Nanobody substitutions against an Acidobacteriota phosphoribosyltransferase domain-containing protein

Target sequence: MLPASLLLRLAAIRGSLLLCRGCLGPVAGGSEAGLCARCWGGLQALPEGRCPRCALVHAEEACPEATAWALGDALWDYHGGRPPLGALLLPGIKQGEAGWRRALLGRLARAPLPDWALDVDRVAAAPSALPRRLLRGFDLGAEAARVLAGRIGRPYEPLLAKRWFSGRQASRTESERRRLPRKAIVLRRGAVPGGAILLVDDVWTTGTTLLRCAQALQEGGADEVRVLTLFRAL

Starting nanobody (VHH): QVQLQESGGGLVQPGGSLRLSCAASGDISNAYAEGWYRQSPGKQRELVATISSTGYINHVYSVKGRFTISRENAKNAWYLQMNSLKPEDTGVYYCHAIIKGQGSSWGQGTQVTVSS

Predicted complex (target, then binder):
């Protein structure tokens, strides 16, 4: 049986030298949800001078994304920090890291927002890629949309759903898998989108999902769609 | 409330040109963005081109190299120069602005018809 003083010293060494779950370095001066302050510093804003449609820095005439909106942005760089914090957080949250989810949403509640995001009629979320029966009772995109709706004083509305991903998806060729069908994202039954809608998602990669969402909202009667995501990936 | 009015639509042969104009009834200097949308027969309204308040210009790929959006701040106006027109460019063209404090504002639309 180990002496209590040795166990306390091992716990203190582990506590004071607890490895950050992000960088694997020692935790110095505090942590939140097992991540050190340096790793949380990876929650970095995108560069100033970025395109107000696609949130990337590019030449004026060469927007790399097909978009259906005049205004789109993201709060944070997906690759911010070393290691990249967005690339750590998002998969972990989707695998059940409730502490990371709570910490990220708390930071969203106080993050600076573009002025034009305040001037919408309602907030909607892009639907989760997972089928409903596989969700663990949460959807980060929907939770982020609810936080933002509360911040801006506008209703959150669950306007969108994904069509079933059946065995058809499993049998698709590689080229077919790269192309999301235009009809894969639909309005929820009884949804009546209208006015200016802030479309929210957790990460903006190619923008294909966001484009399909915006098109579905516009087909359903939305006057305009603006996009705001938590992270932008290059 | 700032109101928008399009002009310059019409009938044109394939390969021809048109210049659309949007006039705002008041000061547009506080707009977040100005743009052009179009609605083809049997389809939903789609984005064509935008200018942001910071001067970023974007065109959708189907019109890149053929259409050019421009802005004339002194006149509270912006334009869509449409060259090398194709039958698939046929539709109603709407000007659009997102105006701080007002929100989205839309014009009434102007018909563009490209047919031989």

The site combined target loops around Arg50–Cys63 and Ala70–Leu71, helical residues including Asp115, Trp116 and Glu219, and a strand carrying Glu224. The starting binder met it with all three CDRs and framework residues Gln44 and Leu47. Residues are numbered sequentially along each chain, not by an antibody scheme. All structures and interface effects described here were computed, not measured.

Trial 1. N58W+S104H replaced the binder's Asn58 in CDR2, which lay against target Arg53 and Cys63, and Ser104 in CDR3, which hydrogen-bonded to target Glu224. The variant was predicted to fall far short of the starting design and was dropped. It had no reliable pose. Two bulky rings may have crowded the interface, but neither could be blamed individually.

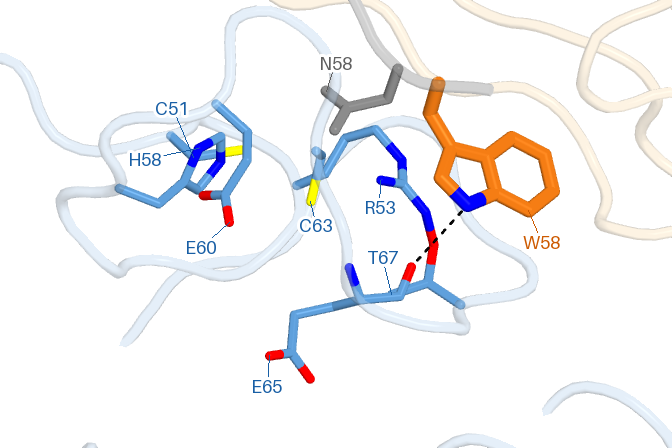
N58W near target Arg53 and Cys63, with the old side chain in gray, the new one in orange and target residues in blue. In every panel, a dashed line is a polar contact in that particular model; a bond that most other predictions lack is treated as absent in the text.

Trial 2. H96K changed a CDR3 histidine that rested against target Glu224. The binder ended up with weaker predicted binding, so His96 stayed. Lys96 only grazed Glu224, although binder Asn58 gained a hydrogen bond to target Arg53. The opposite charges formed no salt bridge, and the flexible lysine probably filled the space less well than the ring.

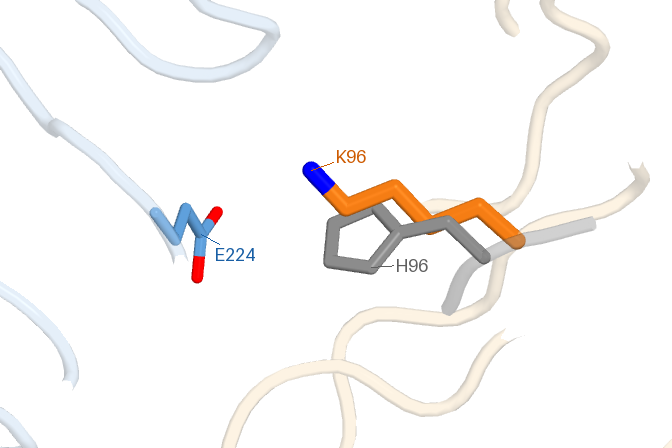
H96K beside target Glu224.

Trial 3. A33V+I57R altered Ala33 in CDR1, which just reached target Leu71, and Ile57 in CDR2, which brushed target Glu60 and Glu61. This variant was expected to bind much better and became the best design so far. Val33 packed against Ala70 and Leu71, while Arg57 formed a salt bridge with Glu60. Extra nonpolar bulk at a hydrophobic patch and a positive charge beside an acidic loop both made chemical sense, but their shares of the gain were not separated.

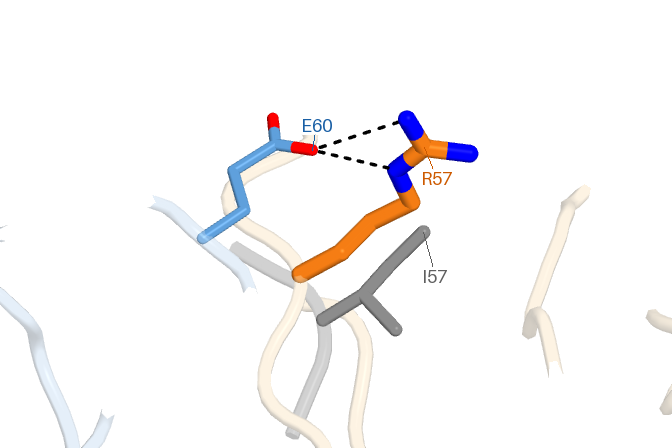
I57R beside target Glu60.

Trial 4. Y32N+Y56D exchanged two binder tyrosines. Tyr32 lay against target Leu71, Asp115 and Trp116, while Tyr56 covered target Arg50, Cys51, Pro52 and His58 and hydrogen-bonded to the His58 backbone. In the prediction, the pair greatly underperformed the best design so far and was discarded. No dependable pose emerged, plausibly because small polar side chains could not replace the broad packing surfaces of the rings.

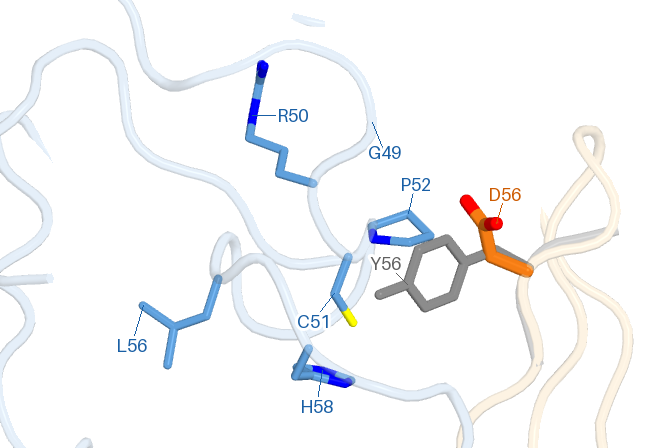
Y56D near target Arg50, Cys51, Pro52 and His58, with the variant overlaid on the earlier design's pose.

Trial 5. Y32F removed only the hydroxyl from the binder ring that touched target Leu71, Asp115 and Trp116. Modelled binding came out worse, and Tyr32 was retained. Phe32 kept those neighbors and added target Asp119, while binder Lys64 reached target Ala62. These contacts did not explain the decline, though a hydroxyl may suit a site bordered by aspartates better than a bare ring edge does.

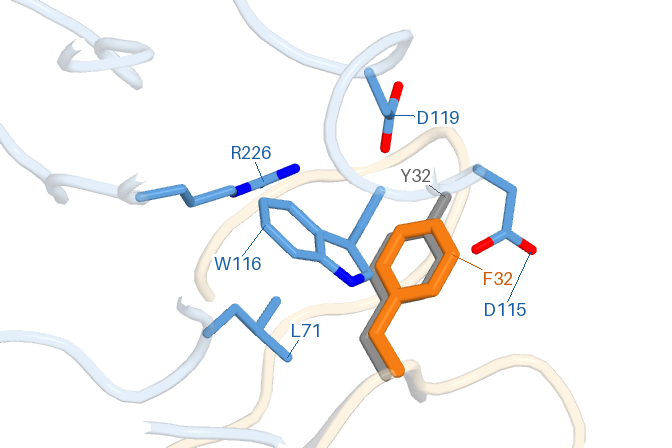
Y32F among target Leu71, Asp115, Trp116 and Asp119.

Trial 6. N58K+S104V replaced binder Asn58, next to target Arg53 and Cys63, and Ser104, the hydrogen-bond partner of target Glu224. This version was predicted to bind less well and was set aside. Lys58 lay instead against target Cys51, His58 and Glu60, and binder Tyr56 lost contact with Cys51 and His58. Val104 touched target Asp223 and Glu224 but could offer no side-chain hydrogen bond. Either the disturbed CDR2 packing or the missing hydroxyl could have been responsible.

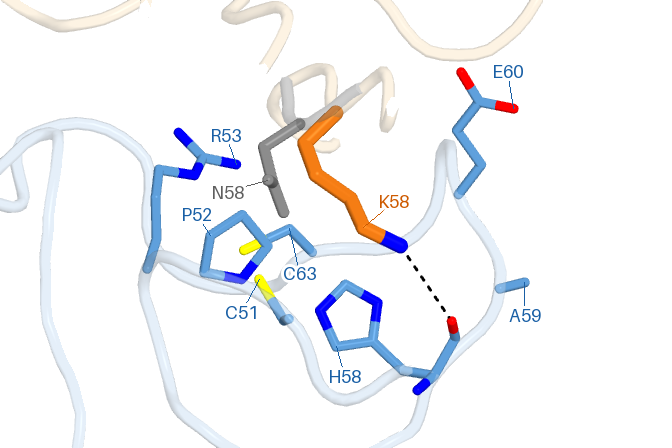
N58K near target Cys51, Arg53, His58, Glu60 and Cys63.

Trial 7. Y32K+S52N changed the binder tyrosine at target Leu71, Asp115 and Trp116, along with a CDR2 serine resting on target Pro52. The variant was computed to perform far below the best design so far and was not kept. Its placement on the target was uncertain. Nearby aspartates might have welcomed a lysine, but the lost ring, the larger residue at position 52, or both apparently mattered more.

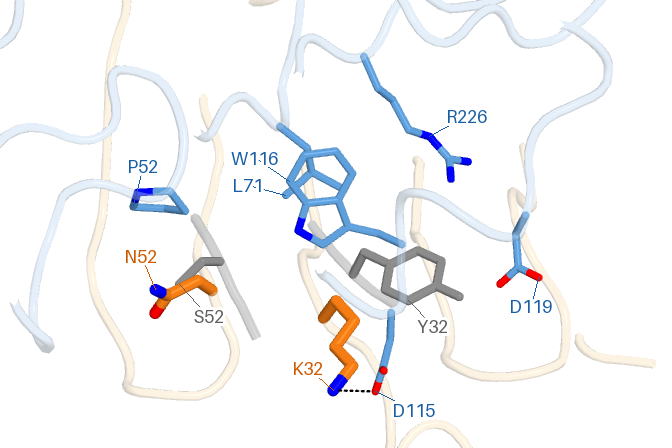
Y32K+S52N with target Pro52, Leu71, Asp115, Trp116 and Asp119.

Trial 8. I98L+S104D altered two CDR3 residues: Ile98, which contacted target Leu71 and Glu224, and Ser104, hydrogen-bonded to Glu224. Predicted binding ended up weaker, so neither was carried forward. The binder took a different pose, with Leu98 against target Asp121 and Arg122. Asp104 formed a salt bridge with target Arg154 but sat close to the like charge of Asp121. Repulsion from Glu224 may have disfavored the original pose, although the reshaped side chain at position 98 could also have contributed.

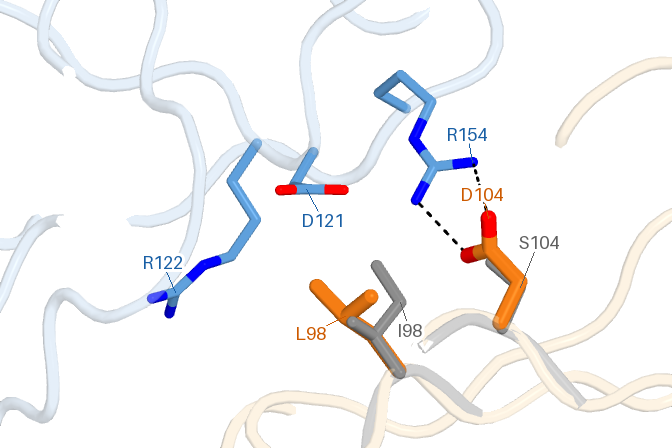
I98L+S104D near target Asp121, Arg122 and Arg154, with the old binder overlaid on the new pose.

Trial 9. Y32N alone replaced the binder ring lying across target Leu71, Asp115 and Trp116. The variant was expected to bind far worse, and the tyrosine stayed. Again no trustworthy pose was found. This substitution was therefore enough to reproduce the result of trial 4, leaving the effect of Y56D unknown. Together with the milder loss for phenylalanine, it suggested that the aromatic ring mattered most and the hydroxyl added something further.

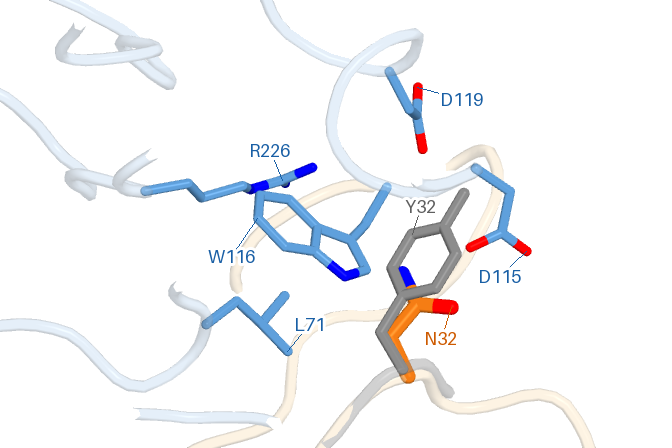
Y32N near target Leu71, Asp115 and Trp116, with the variant overlaid on the earlier design's pose.

Trial 10. S104T added a methyl group to the binder residue that hydrogen-bonded to target Glu224. In the model it performed about like the best design so far, which remained in place. Thr104 preserved the hydrogen bond, suggesting that either small hydroxyl side chain could serve and that the methyl brought little.

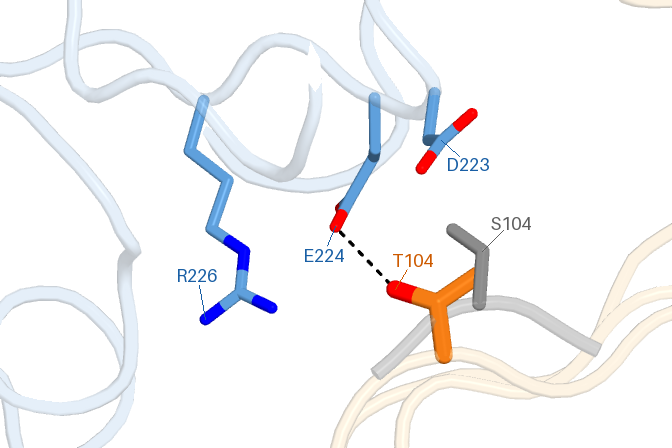
S104T beside target Asp223, Glu224 and Arg226.

Trial 11. R57M+I98Y replaced binder Arg57, salt-bridged to target Glu60, and Ile98, which sat against target Leu71 and Glu224. The binder ended up with much poorer predicted binding, and both substitutions were dropped. The pose shifted, and Met57 touched target Glu61 with no charge to pair. Tyr98 reached target Leu71, Trp116 and Arg226 and hydrogen-bonded to Asp119. Meanwhile, binder Tyr32, Leu47 and Tyr56 lost their contacts with target Leu71, Arg53 and Pro52, respectively. The new interactions apparently did not repay the lost salt bridge and packing.

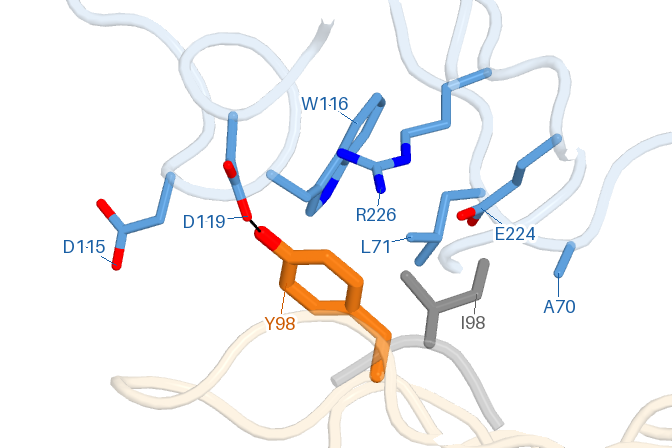
I98Y among target Leu71, Trp116, Asp119, Glu224 and Arg226.

Trial 12. Y56F removed the hydroxyl from the CDR2 tyrosine that covered target Arg50, Cys51, Pro52 and His58 and hydrogen-bonded to the His58 backbone. This variant was predicted to bind better and became the best design so far. Phe56 kept the packing on Cys51, Pro52 and His58. Binder Asn58 traded its packing on target Cys63 for hydrogen bonds to that residue's backbone and to Arg53, and binder His59 gained a main-chain hydrogen bond with target Glu61. Releasing the hydroxyl's bond may have let CDR2 settle more favorably along the target loop.

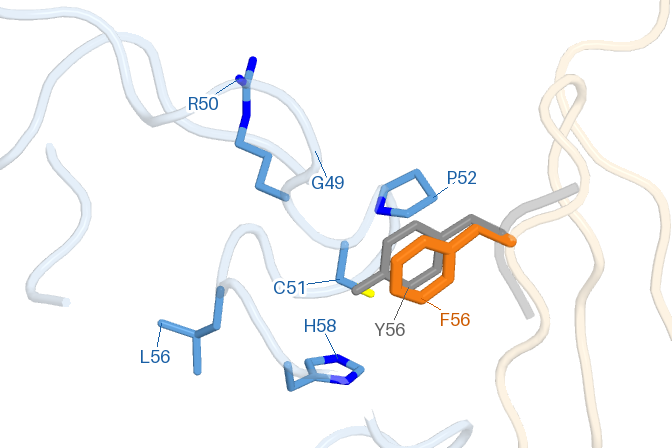
Y56F against target Cys51, Pro52 and His58.

Trial 13. N58Y+I98H changed binder Asn58, now hydrogen-bonded to target Arg53 and the Cys63 backbone, and Ile98, at target Leu71 and Glu224. The pair was computed to underperform the best design so far by a wide margin and was discarded. In a shifted pose, Tyr58 touched target Arg53 and Ala66 and hydrogen-bonded to the Thr67 backbone, while His98 lay against target Leu71 and Trp116. Binder Tyr32 switched its hydrogen bond from target Asp119 to Asp115. Despite other new contacts, binder Leu47 left Arg53 and His59 lost its main-chain bond to target Glu61. Either ring may have pushed the binder out of register.

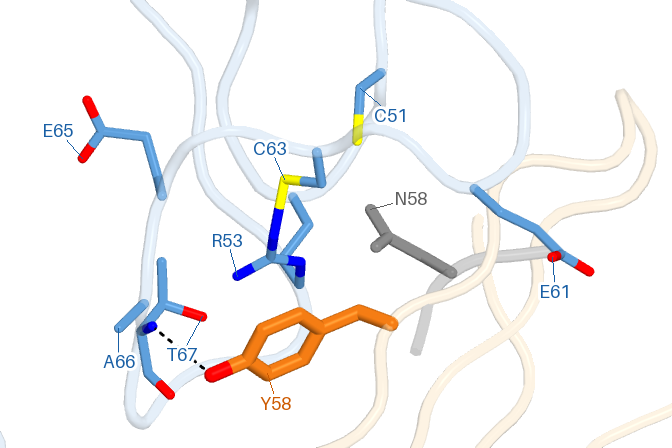
N58Y near target Arg53, Cys63, Ala66 and Thr67.

Trial 14. V33K put a long, charged side chain where the binder's valine packed against target Ala70 and Leu71. Modelled binding ended up far weaker, so Val33 remained. Lys33 kept both neighbors, added target Pro52 and hydrogen-bonded to the Ala70 backbone. However, binder Asn58 and His59 lost hydrogen bonds to the backbones of target Cys63 and Glu61, respectively. Placing a charge in this nonpolar patch without an acidic partner was probably costly, and its length may have disturbed CDR2.

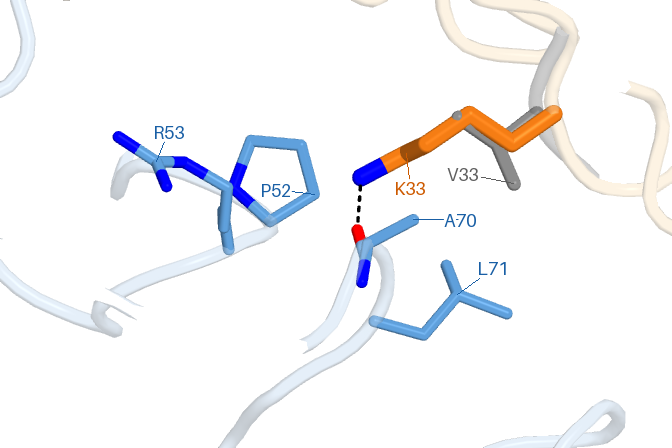
V33K near target Pro52, Ala70 and Leu71.

The best design overall came from trial 12 and carried A33V+Y56F+I57R. Its modelled interface was confident, and it was predicted to bind far better than the start.

Final sequence: QVQLQESGGGLVQPGGSLRLSCAASGDISNAYVEGWYRQSPGKQRELVATISSTGFRNHVYSVKGRFTISRENAKNAWYLQMNSLKPEDTGVYYCHAIIKGQGSSWGQGTQVTVSS

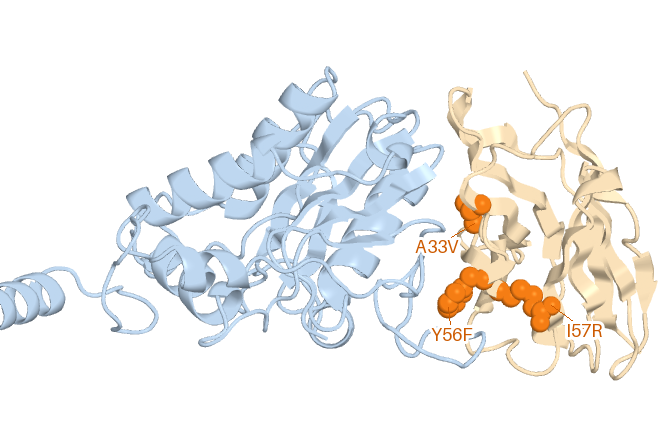
The final complex, with the target in pale blue, the binder in pale orange and side chains differing from the start as orange spheres.

In CDR1, the predictions favored tyrosine at binder position 32, packed against target Leu71, Asp115 and Trp116 and hydrogen-bonded to Asp119. Position 33 suited a compact hydrophobic residue such as valine over target Ala70 and Leu71. In CDR2, they favored phenylalanine at 56 against target Cys51, Pro52 and His58, and asparagine at 58 bonding to Arg53 and the Cys63 backbone. Positive charge appeared to suit the acidic loop: in the final model, binder Arg57 paired with target Glu61 and binder Lys64 with Glu60. In CDR3, the favored arrangement kept Ile98 against target Leu71 and Glu224, with serine or threonine at 104 bonding to Glu224.

The predictions argued against replacing Tyr32 and against lysine at 33 or 96. Larger residues at 58, replacements for Ile98, and valine, aspartate or histidine at 104 also fared poorly, though only in combinations. Overall, they favored modest changes that preserved the pose and the hydrogen bonds along the target's loop over added contacts that came at their expense.